Designing a minibinder against a bacterial CoA transferase

The site on the alpha subunit of bacterial acetyl-CoA:acetoacetyl-CoA transferase posed a mixed chemical problem. Hydrophobic side chains lay beside exposed loop backbone and charges of both signs, so a binder had to cover nonpolar surface without stranding polar groups away from water. Every structure and binding outcome described here was computed rather than measured.

Target sequence: MKKVYPDPKAALAGLLRDGMTIMAGGFGLCGIPDELIDAIQASGVKDLTVISNNAGIDGVGLGKLLDTRQVKKMISSYVGENKEFARQYLGGELEIEFNPQGTLAERIRAGGAGIPAFFTKTGVGTKVAEGKEVREFDGENYVMERGLFADLAIVHAWKGDTEGNLVYRKTARNFNPMMATAAEVTVAQVEHLVEPGEIDPDHIHTPGIFIGRILHVPVREKRIEQRTVRKRKEPEAAAAGGGQI

Starting binder, 65 residues: MKLVIVFYDEDTGEIYIYYPDTGKLSKDVRIEDIDLDNVYVFIMFVDEDATAAEITDIYLDYLRR

Structure prediction before any mutation:
């Protein structure tokens, strides 16, 4: 069975529709499926719900989908420096569902394992728990979290074979392996595409059964880019001006 | 946790904190009057009882990295 596609557009052909839920791998600047994100951007698909650890930064990664106003909702644990996110959020065009990072990871893993819900202490007594079931175990309150499962997962790996077996490197592993298991269709972009048998089976991180489509992508220079120090003016301390709530 | 938006005006050195749950800014300006093209923006999730001082310290630590 052939899972190999020649380019990102072909790999996503027939999978994209308005309003769908997409999981995108990555953590910070590591392991981001940039080529697949670019193809989603170019497709013009809109009203997306995107599940990812962070929203990206302006013009990079998932930030590109914000630049084109293709995202209706983010389910994430971190946003950070993202002006376009702020603009769309304040304008009422973009929703955000916050999940603590560990909770987000567990919800995805549960979705991939067919586990519909679990209980966690994280978020009890906060707005994160609003509208969720709370149950007591051994004298302590826990909030119920629902498993997350997407229509499409896009992931990035270091190496894969033509059967969809994947190997990740270190920090680029991050959310990619669990998202690969948690969607109806998973599309993987890999830096090195090899034949079956060229990956030591004891080192496979994601079995090919989870990968519906795979494509080779060039090794990205962005993975080497260090934090480029940009001159920023030091803010004056504004603490006295902020805290009257 | 709640979401807050920090604005930093690099020309004046001012930091503004916007609280979407109440619609208030930490300073006597309206959110509509913040020129997003002229400020840096940082979005974070903080504890419900986080103070403006704590939020400011988190942002200043981010800037020093």
């Amino acid at each position: 069975m052939k899972k190999v596609y020649p380019d990102p557009k072909a790999a996503l052909a027939g999978l994209l529709r308005d309003g769908m839920t997409i999981m995108a791998g990555g953590f910070g600047l590591c392991g981001i499926p940039d080529e697949l994100i670019d193809a989603i951007q170019a497709s013009g698909v809109k009203d997306l719900t995107v599940i990812s650890n962070n929203a990206g930064i302006d013009g990079v990664g998932l930030g590109k989908l914000l630049d084109t106003r293709q995202v209706k909702k983010m389910i994430s644990s971190y946003v950070g420096e993202n002006k376009e996110f702020a603009r769309q959020y304040l304008g009422g065009e973009l929703e955000i569902e916050f999940n603590p990072q560990g909770t987000l990871a567990e919800r995805i893993r549960a979705g991939g394992a067919g586990i519909p819900a679990f209980f966690t202490k994280t978020g009890v007594g906060t707005k994160v728990a609003e509208g969720k079931e709370v149950r007591e175990f051994d004298g302590e309150n826990y909030v119920m979290e629902r498993g997350l499962f997407a229509d499409l997962a896009i992931v990035h790996a270091w190496k894969g074979d033509t059967e969809g077996n994947l190997v990740y490197r270190k920090t680029a592993r991050n959310f990619n392996p669990m998202m690969a298991t948690a969607a109806e269709v998973t599309v993987a972009q890999v830096e090195h595409l090899v034949e079956p048998g060229e990956i030591d089976p004891d080192h496979i991180h994601t079995p090919g059964i989870f990968i519906g489509r795979i494509l080779h992508v060039p090794v990205r220079e962005k993975r080497i880019e260090q934090r480029t120090v940009r001159k920023r003016k030091e803010p004056e301390a504004a603490a006295a001006g902020g805290g009257q709530i | 946790m709640k979401l807050v938006i920090v604005f930093y005006d690099e020309d004046t050195g001012e930091i503004y904190i916007y609280y979407p749950d109440t619609g208030k800014l930490s300073k006597d300006v309206r959110i509509e009057d913040i020129d997003l093209d002229n400020v840096y923006v940082f979005i974070m999730f903080v504890d419900e009882d986080a103070t403006a001082a704590e939020i400011t310290d988190i942002y200043l630590d981010y800037l020093r990295r």

Each step made replacements in the template, meaning the best binder up to that point.

In step 1, binding under S26Y/F42Y was predicted to be impaired. The binder's new loop Tyr26 reached target Ile245, while Tyr42 in strand 4 kept phenylalanine's packing against target Gly80 and Glu81 and added a hydrogen bond to Tyr78. These gains did not explain the setback.

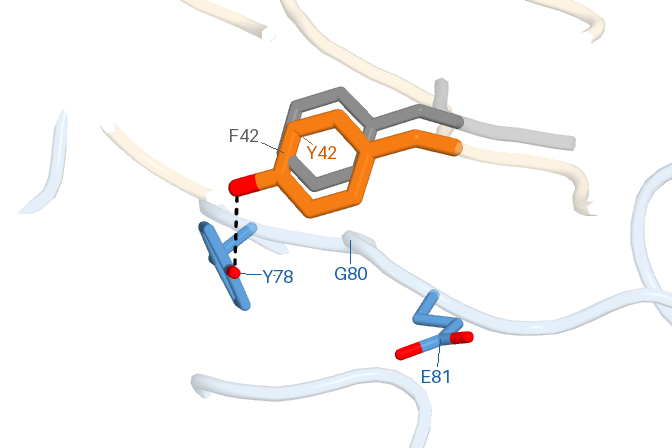
F42Y beside target Tyr78, Gly80 and Glu81, with the old side chain gray, the new one orange and target residues blue. Here and below, any dashes link polar atoms that lie close in one sampled model; the description keeps to bonds found in a majority of the models.

In step 2, D9N/Y40R was modelled as better than the template. Binder position 9 made no lasting contact either way. In strand 4, Tyr40 had rested against target Arg232, whereas Arg40 formed a salt bridge with target Glu81, which plausibly outweighed repulsion from Arg232. Both replacements were carried forward.

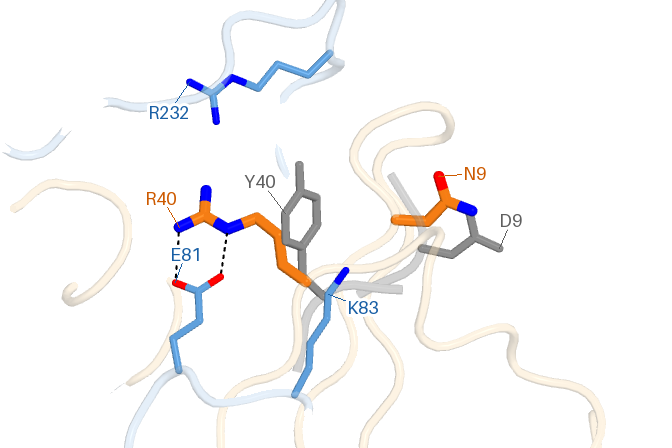
Y40R and D9N with target Glu81, Lys83 and Arg232.

Step 3, L36I/L63K, was classed as neutral for predicted affinity. The binder's loop Ile36 kept leucine's contacts and added packing against target Lys83, while Lys63 in the helix gave up target Pro235. Gain and loss may have cancelled as the binder shifted, and the template stood.

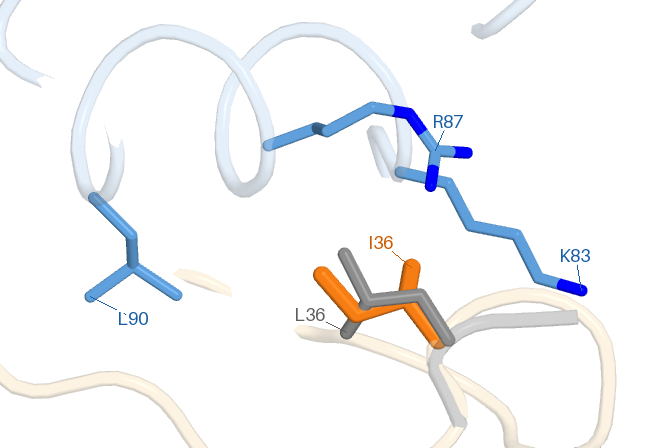
L36I near target Lys83, Arg87 and Leu90, with the old binder laid onto the new pose.

Step 4 set M1R/I5N against the template, with a large predicted advantage to the template. Binder Met1 and Ile5 had covered target Phe98 and Leu90, respectively. The variant could not be placed reliably, perhaps because charged and polar groups suited those hydrophobic partners poorly.

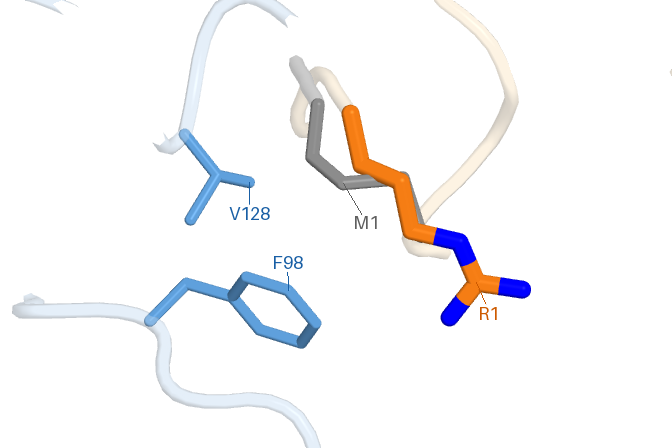
M1R near target Phe98 and Val128, with the variant laid onto the template's pose.

In step 5, E10Y/T56W was expected to lower affinity sharply. The binder's loop Glu10 had formed salt bridges with target Arg230 and Arg232 and a backbone hydrogen bond with Lys233, whereas uncharged Tyr10 only grazed that lysine. Trp56 in the helix reached target Pro235, apparently too little compensation.

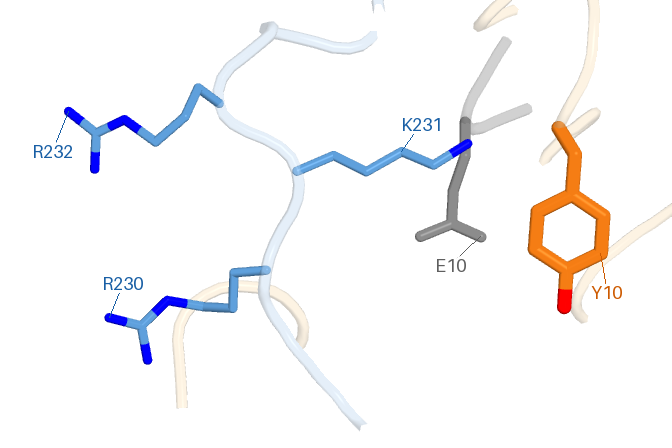
E10Y with target Arg230, Lys231 and Arg232.

In step 6, predicted binding under E14N/L25H was impaired. Asn14 in binder strand 2 removed a like-charge pairing with target Glu236 and hydrogen-bonded to the Gln244 backbone, while binder position 25 stayed off the interface. The cost may have lain elsewhere, as binder Glu10 lost its backbone bond to target Lys233.

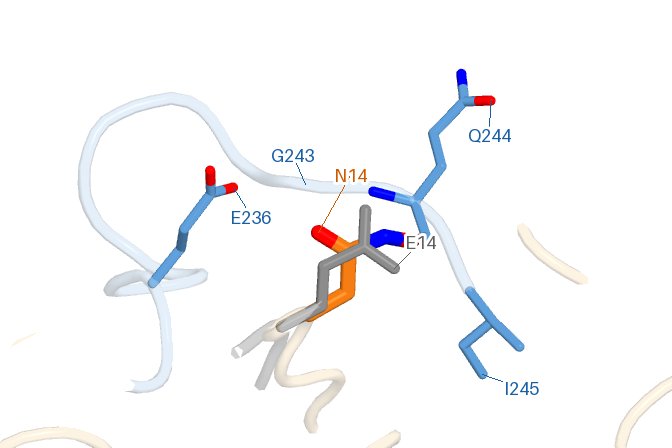
E14N with target Glu236, Gly243, Gln244 and Ile245.

In step 7, V39K/L63K was computed to be worse than the template. The binder's loop position 39 kept its backbone hydrogen bond to target Lys83. As in step 3, Lys63 abandoned target Pro235, and binder Tyr8 lost target Lys233 and Pro235. Here there may have been no gain to offset those losses.

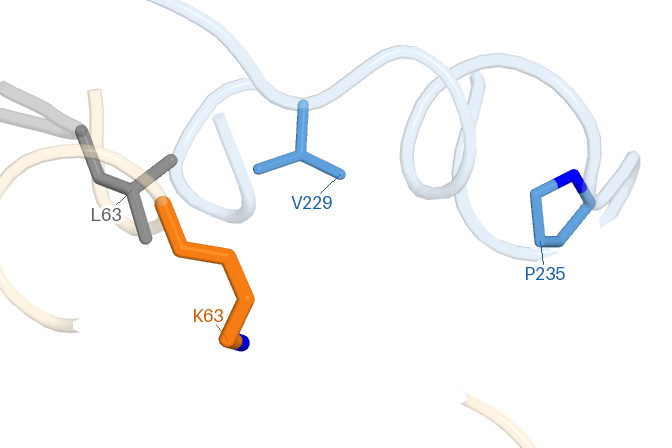
L63K with target Val229 and Pro235.

Step 8, I43Q/E48T, was predicted to be affinity-reducing. Gln43 in binder strand 4 kept isoleucine's place against target Val79, Phe85 and Ala86 and added hydrogen bonds to the Gly80 and Asn82 backbone. These may not have repaid the cost of burying an amide. Shortening the binder's loop Glu48 also removed contact with target Lys127.

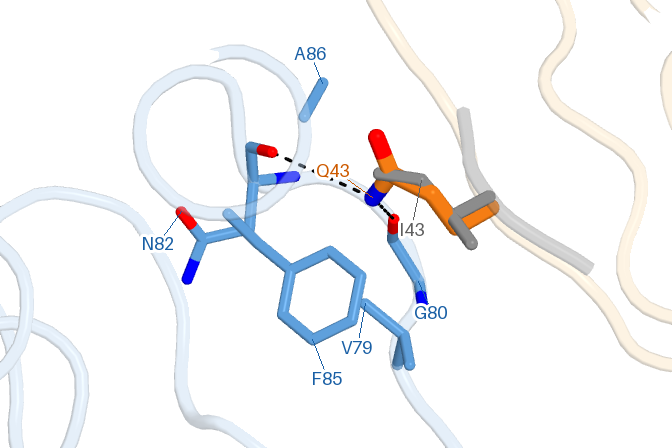
I43Q with target Val79, Gly80, Asn82, Phe85 and Ala86.

Step 9 compared L36I/R65Q with the template, and the predicted advantage went to the variant. Binder Ile36 lay against target Lys83 as well as Arg87, and binder Asp37 took over the backbone hydrogen bond to that lysine. Terminal Gln65 lost arginine's backbone bond to target Arg227. Branched isoleucine may have seated the loop better, though its effect was not isolated. Both replacements joined the template.

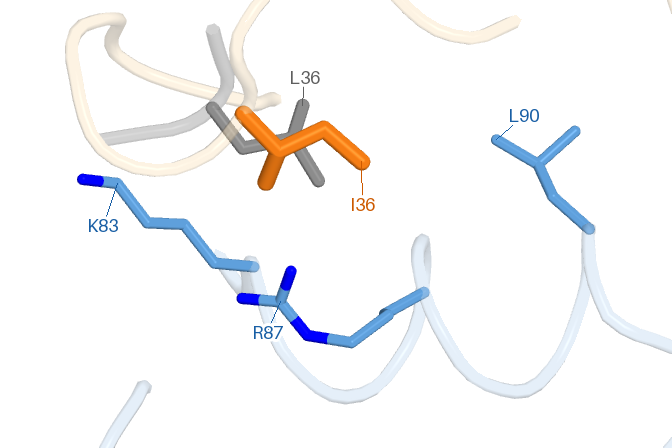
L36I with target Lys83, Arg87 and Leu90.

In step 10, R40K/F42W was expected to lower affinity greatly. Binder Lys40 kept the salt bridge to target Glu81 but lost arginine's hydrogen bond to the Thr228 backbone. Binder Trp42 added contact with target Tyr78, yet its bulk may have displaced strand 4, since the backbone bond between binder Val41 and target Asn82 disappeared.

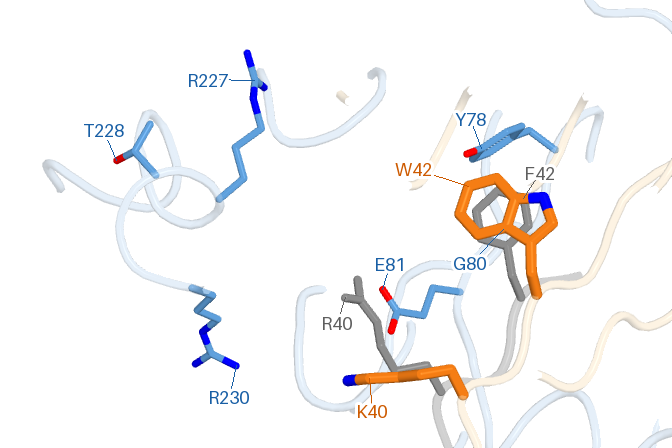
F42W and R40K with target Tyr78, Gly80, Glu81 and Thr228.

In step 11, modelled binding under I43V/F45P was impaired. Binder Val43 retained most of isoleucine's contacts, but Pro45 lost target Val79 and Ile96, keeping Phe98 and gaining Tyr78. Proline seemed the likelier cause, as it lacks an aromatic ring and fits strands poorly.

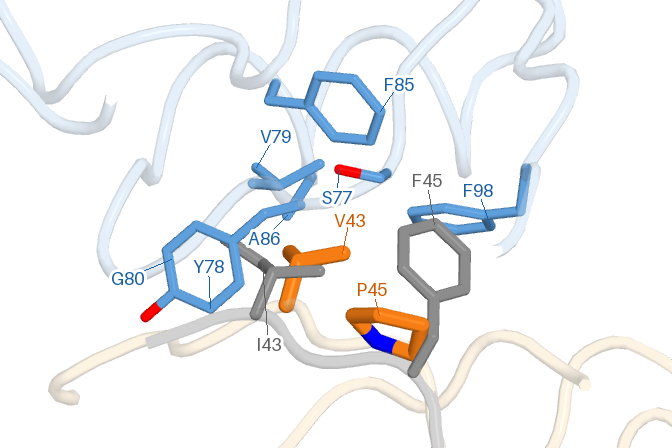
I43V and F45P with target Tyr78, Val79, Phe85 and Phe98.

In step 12, R40K/F45P was predicted to be worse than the template. Binder Pro45 made the same exchange of contacts, and this time Lys40 held neither target Glu81 nor Thr228. Binder Val41 also lost its bond to target Asn82, suggesting that strand 4 had loosened at both ends.

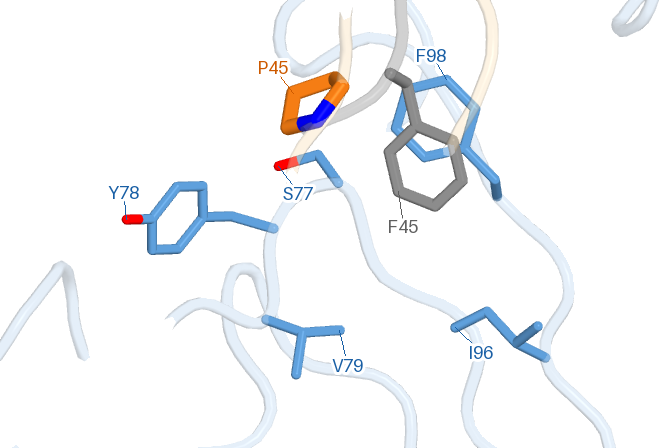
F45P with target Tyr78, Val79, Ile96 and Phe98.

Step 13, I36V/L63I, was classed by prediction as strongly affinity-reducing. The binder's shorter Val36 gained a backbone bond to target Lys83 but no longer reached Arg87, and position 63 lost a faint contact with target Thr228 and Val229. The binder shifted and its Val41 lost the bond to target Asn82, which may have magnified these small changes.

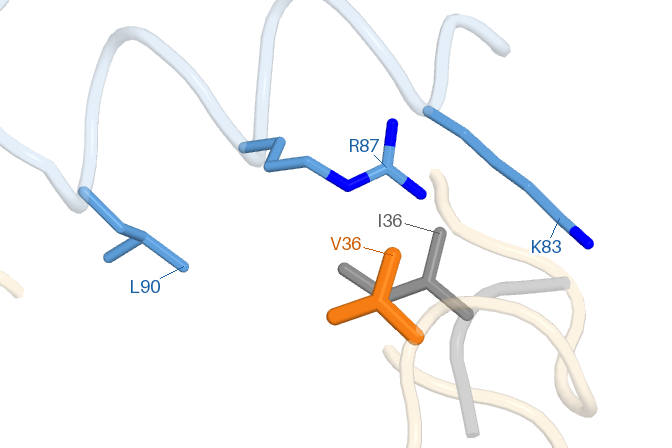
I36V with target Lys83, Arg87 and Leu90.

Step 14 set I36V/R40L against the template, which held a large computed advantage. Binder Val36 again fell short of target Arg87, and nonpolar Leu40 could replace neither of arginine's bonds to target Glu81 and Thr228. Binder Val41 lost its backbone pairing too. Either replacement could have contributed.

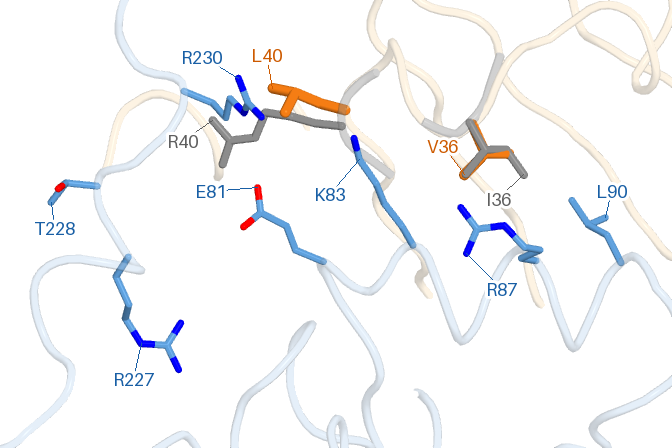
R40L and I36V with target Glu81, Lys83, Arg87 and Thr228.

In step 15, R40E/Q65G was expected to lower affinity. Binder Glu40 put a negative charge beside target Glu81, probably turning attraction into repulsion, and strand 4 lost contacts with target Asn82 and Ile96. Binder position 65 merely brushed target Arg227 before and after.

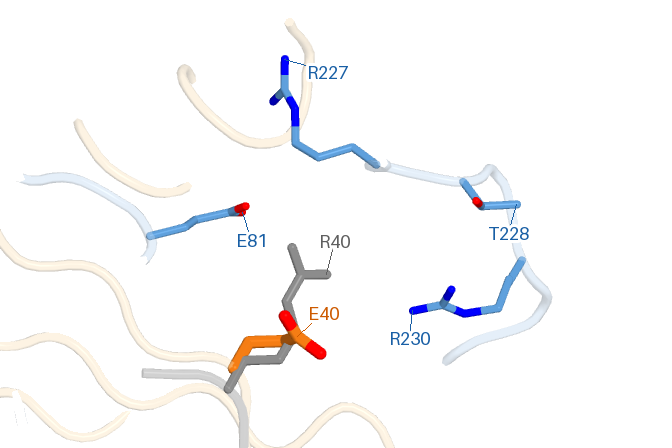
R40E with target Glu81, Arg227, Thr228 and Arg230.

In step 16, binding under M1F/G13M was predicted to be severely impaired. Binder Met1 had lain against target Phe98, while Gly13 in strand 2 had no stable partner. Either larger side chain might have caused crowding, but no dependable complex emerged to show it.

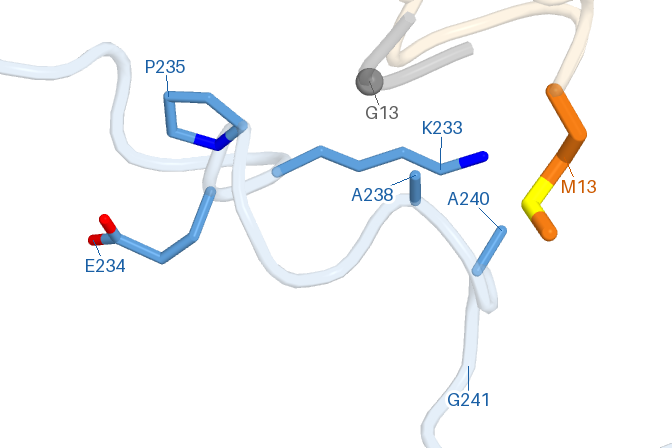
G13M near target Lys233, Glu234 and Pro235, with the variant laid onto the template's pose.

In step 17, I31L/I43V was modelled as better than the template. The binder's loop Leu31 reached target Leu90, which Ile31 had not. Binder Val43 gave up target Asn82 but kept its hydrophobic packing and backbone bond to Gly80, and backbone bonds formed elsewhere with target Lys233 and Glu236. The added nonpolar contact plausibly helped, though neither replacement was tested alone. Both were kept.

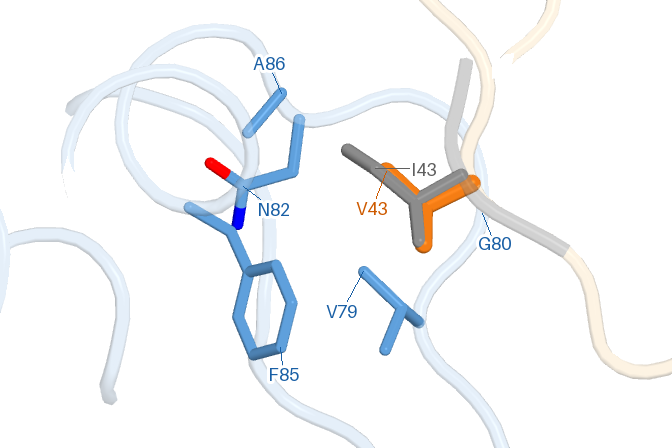
I43V with target Val79, Gly80, Asn82, Phe85 and Ala86.

The best design overall carried D9N/I31L/L36I/Y40R/I43V/R65Q. It was predicted to bind far better than the start, with a confidently modelled interface.

Final sequence: MKLVIVFYNEDTGEIYIYYPDTGKLSKDVRLEDIDIDNVRVFVMFVDEDATAAEITDIYLDYLRQ

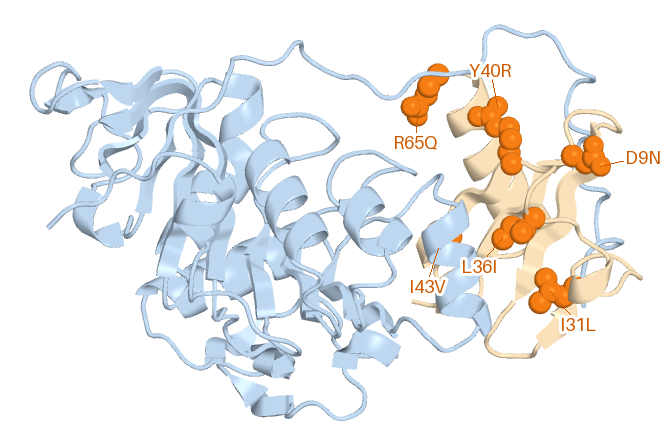
The final complex, with the target pale blue, the binder pale orange and side chains that differ from the start as orange spheres.

The predictions favored a binder whose strand 4 paired its backbone with target Gly80 and Asn82. Along that strand they preferred arginine at 40 facing target Glu81, phenylalanine at 42 and 45, and a compact hydrophobic residue at 43. Around it they favored nonpolar side chains at binder positions 1, 5 and 31 over target Phe98 and Leu90, isoleucine at 36 against target Arg87, leucine at 63 near target Pro235, and an acid at 10 near the target's arginines.

Because replacements came in pairs, the cautions remained inferences. The predictions argued against polar groups on the hydrophobic patch, proline in strand 4, extra bulk at binder positions 13 or 42, a shorter side chain at 36, and giving up arginine at 40, even for lysine.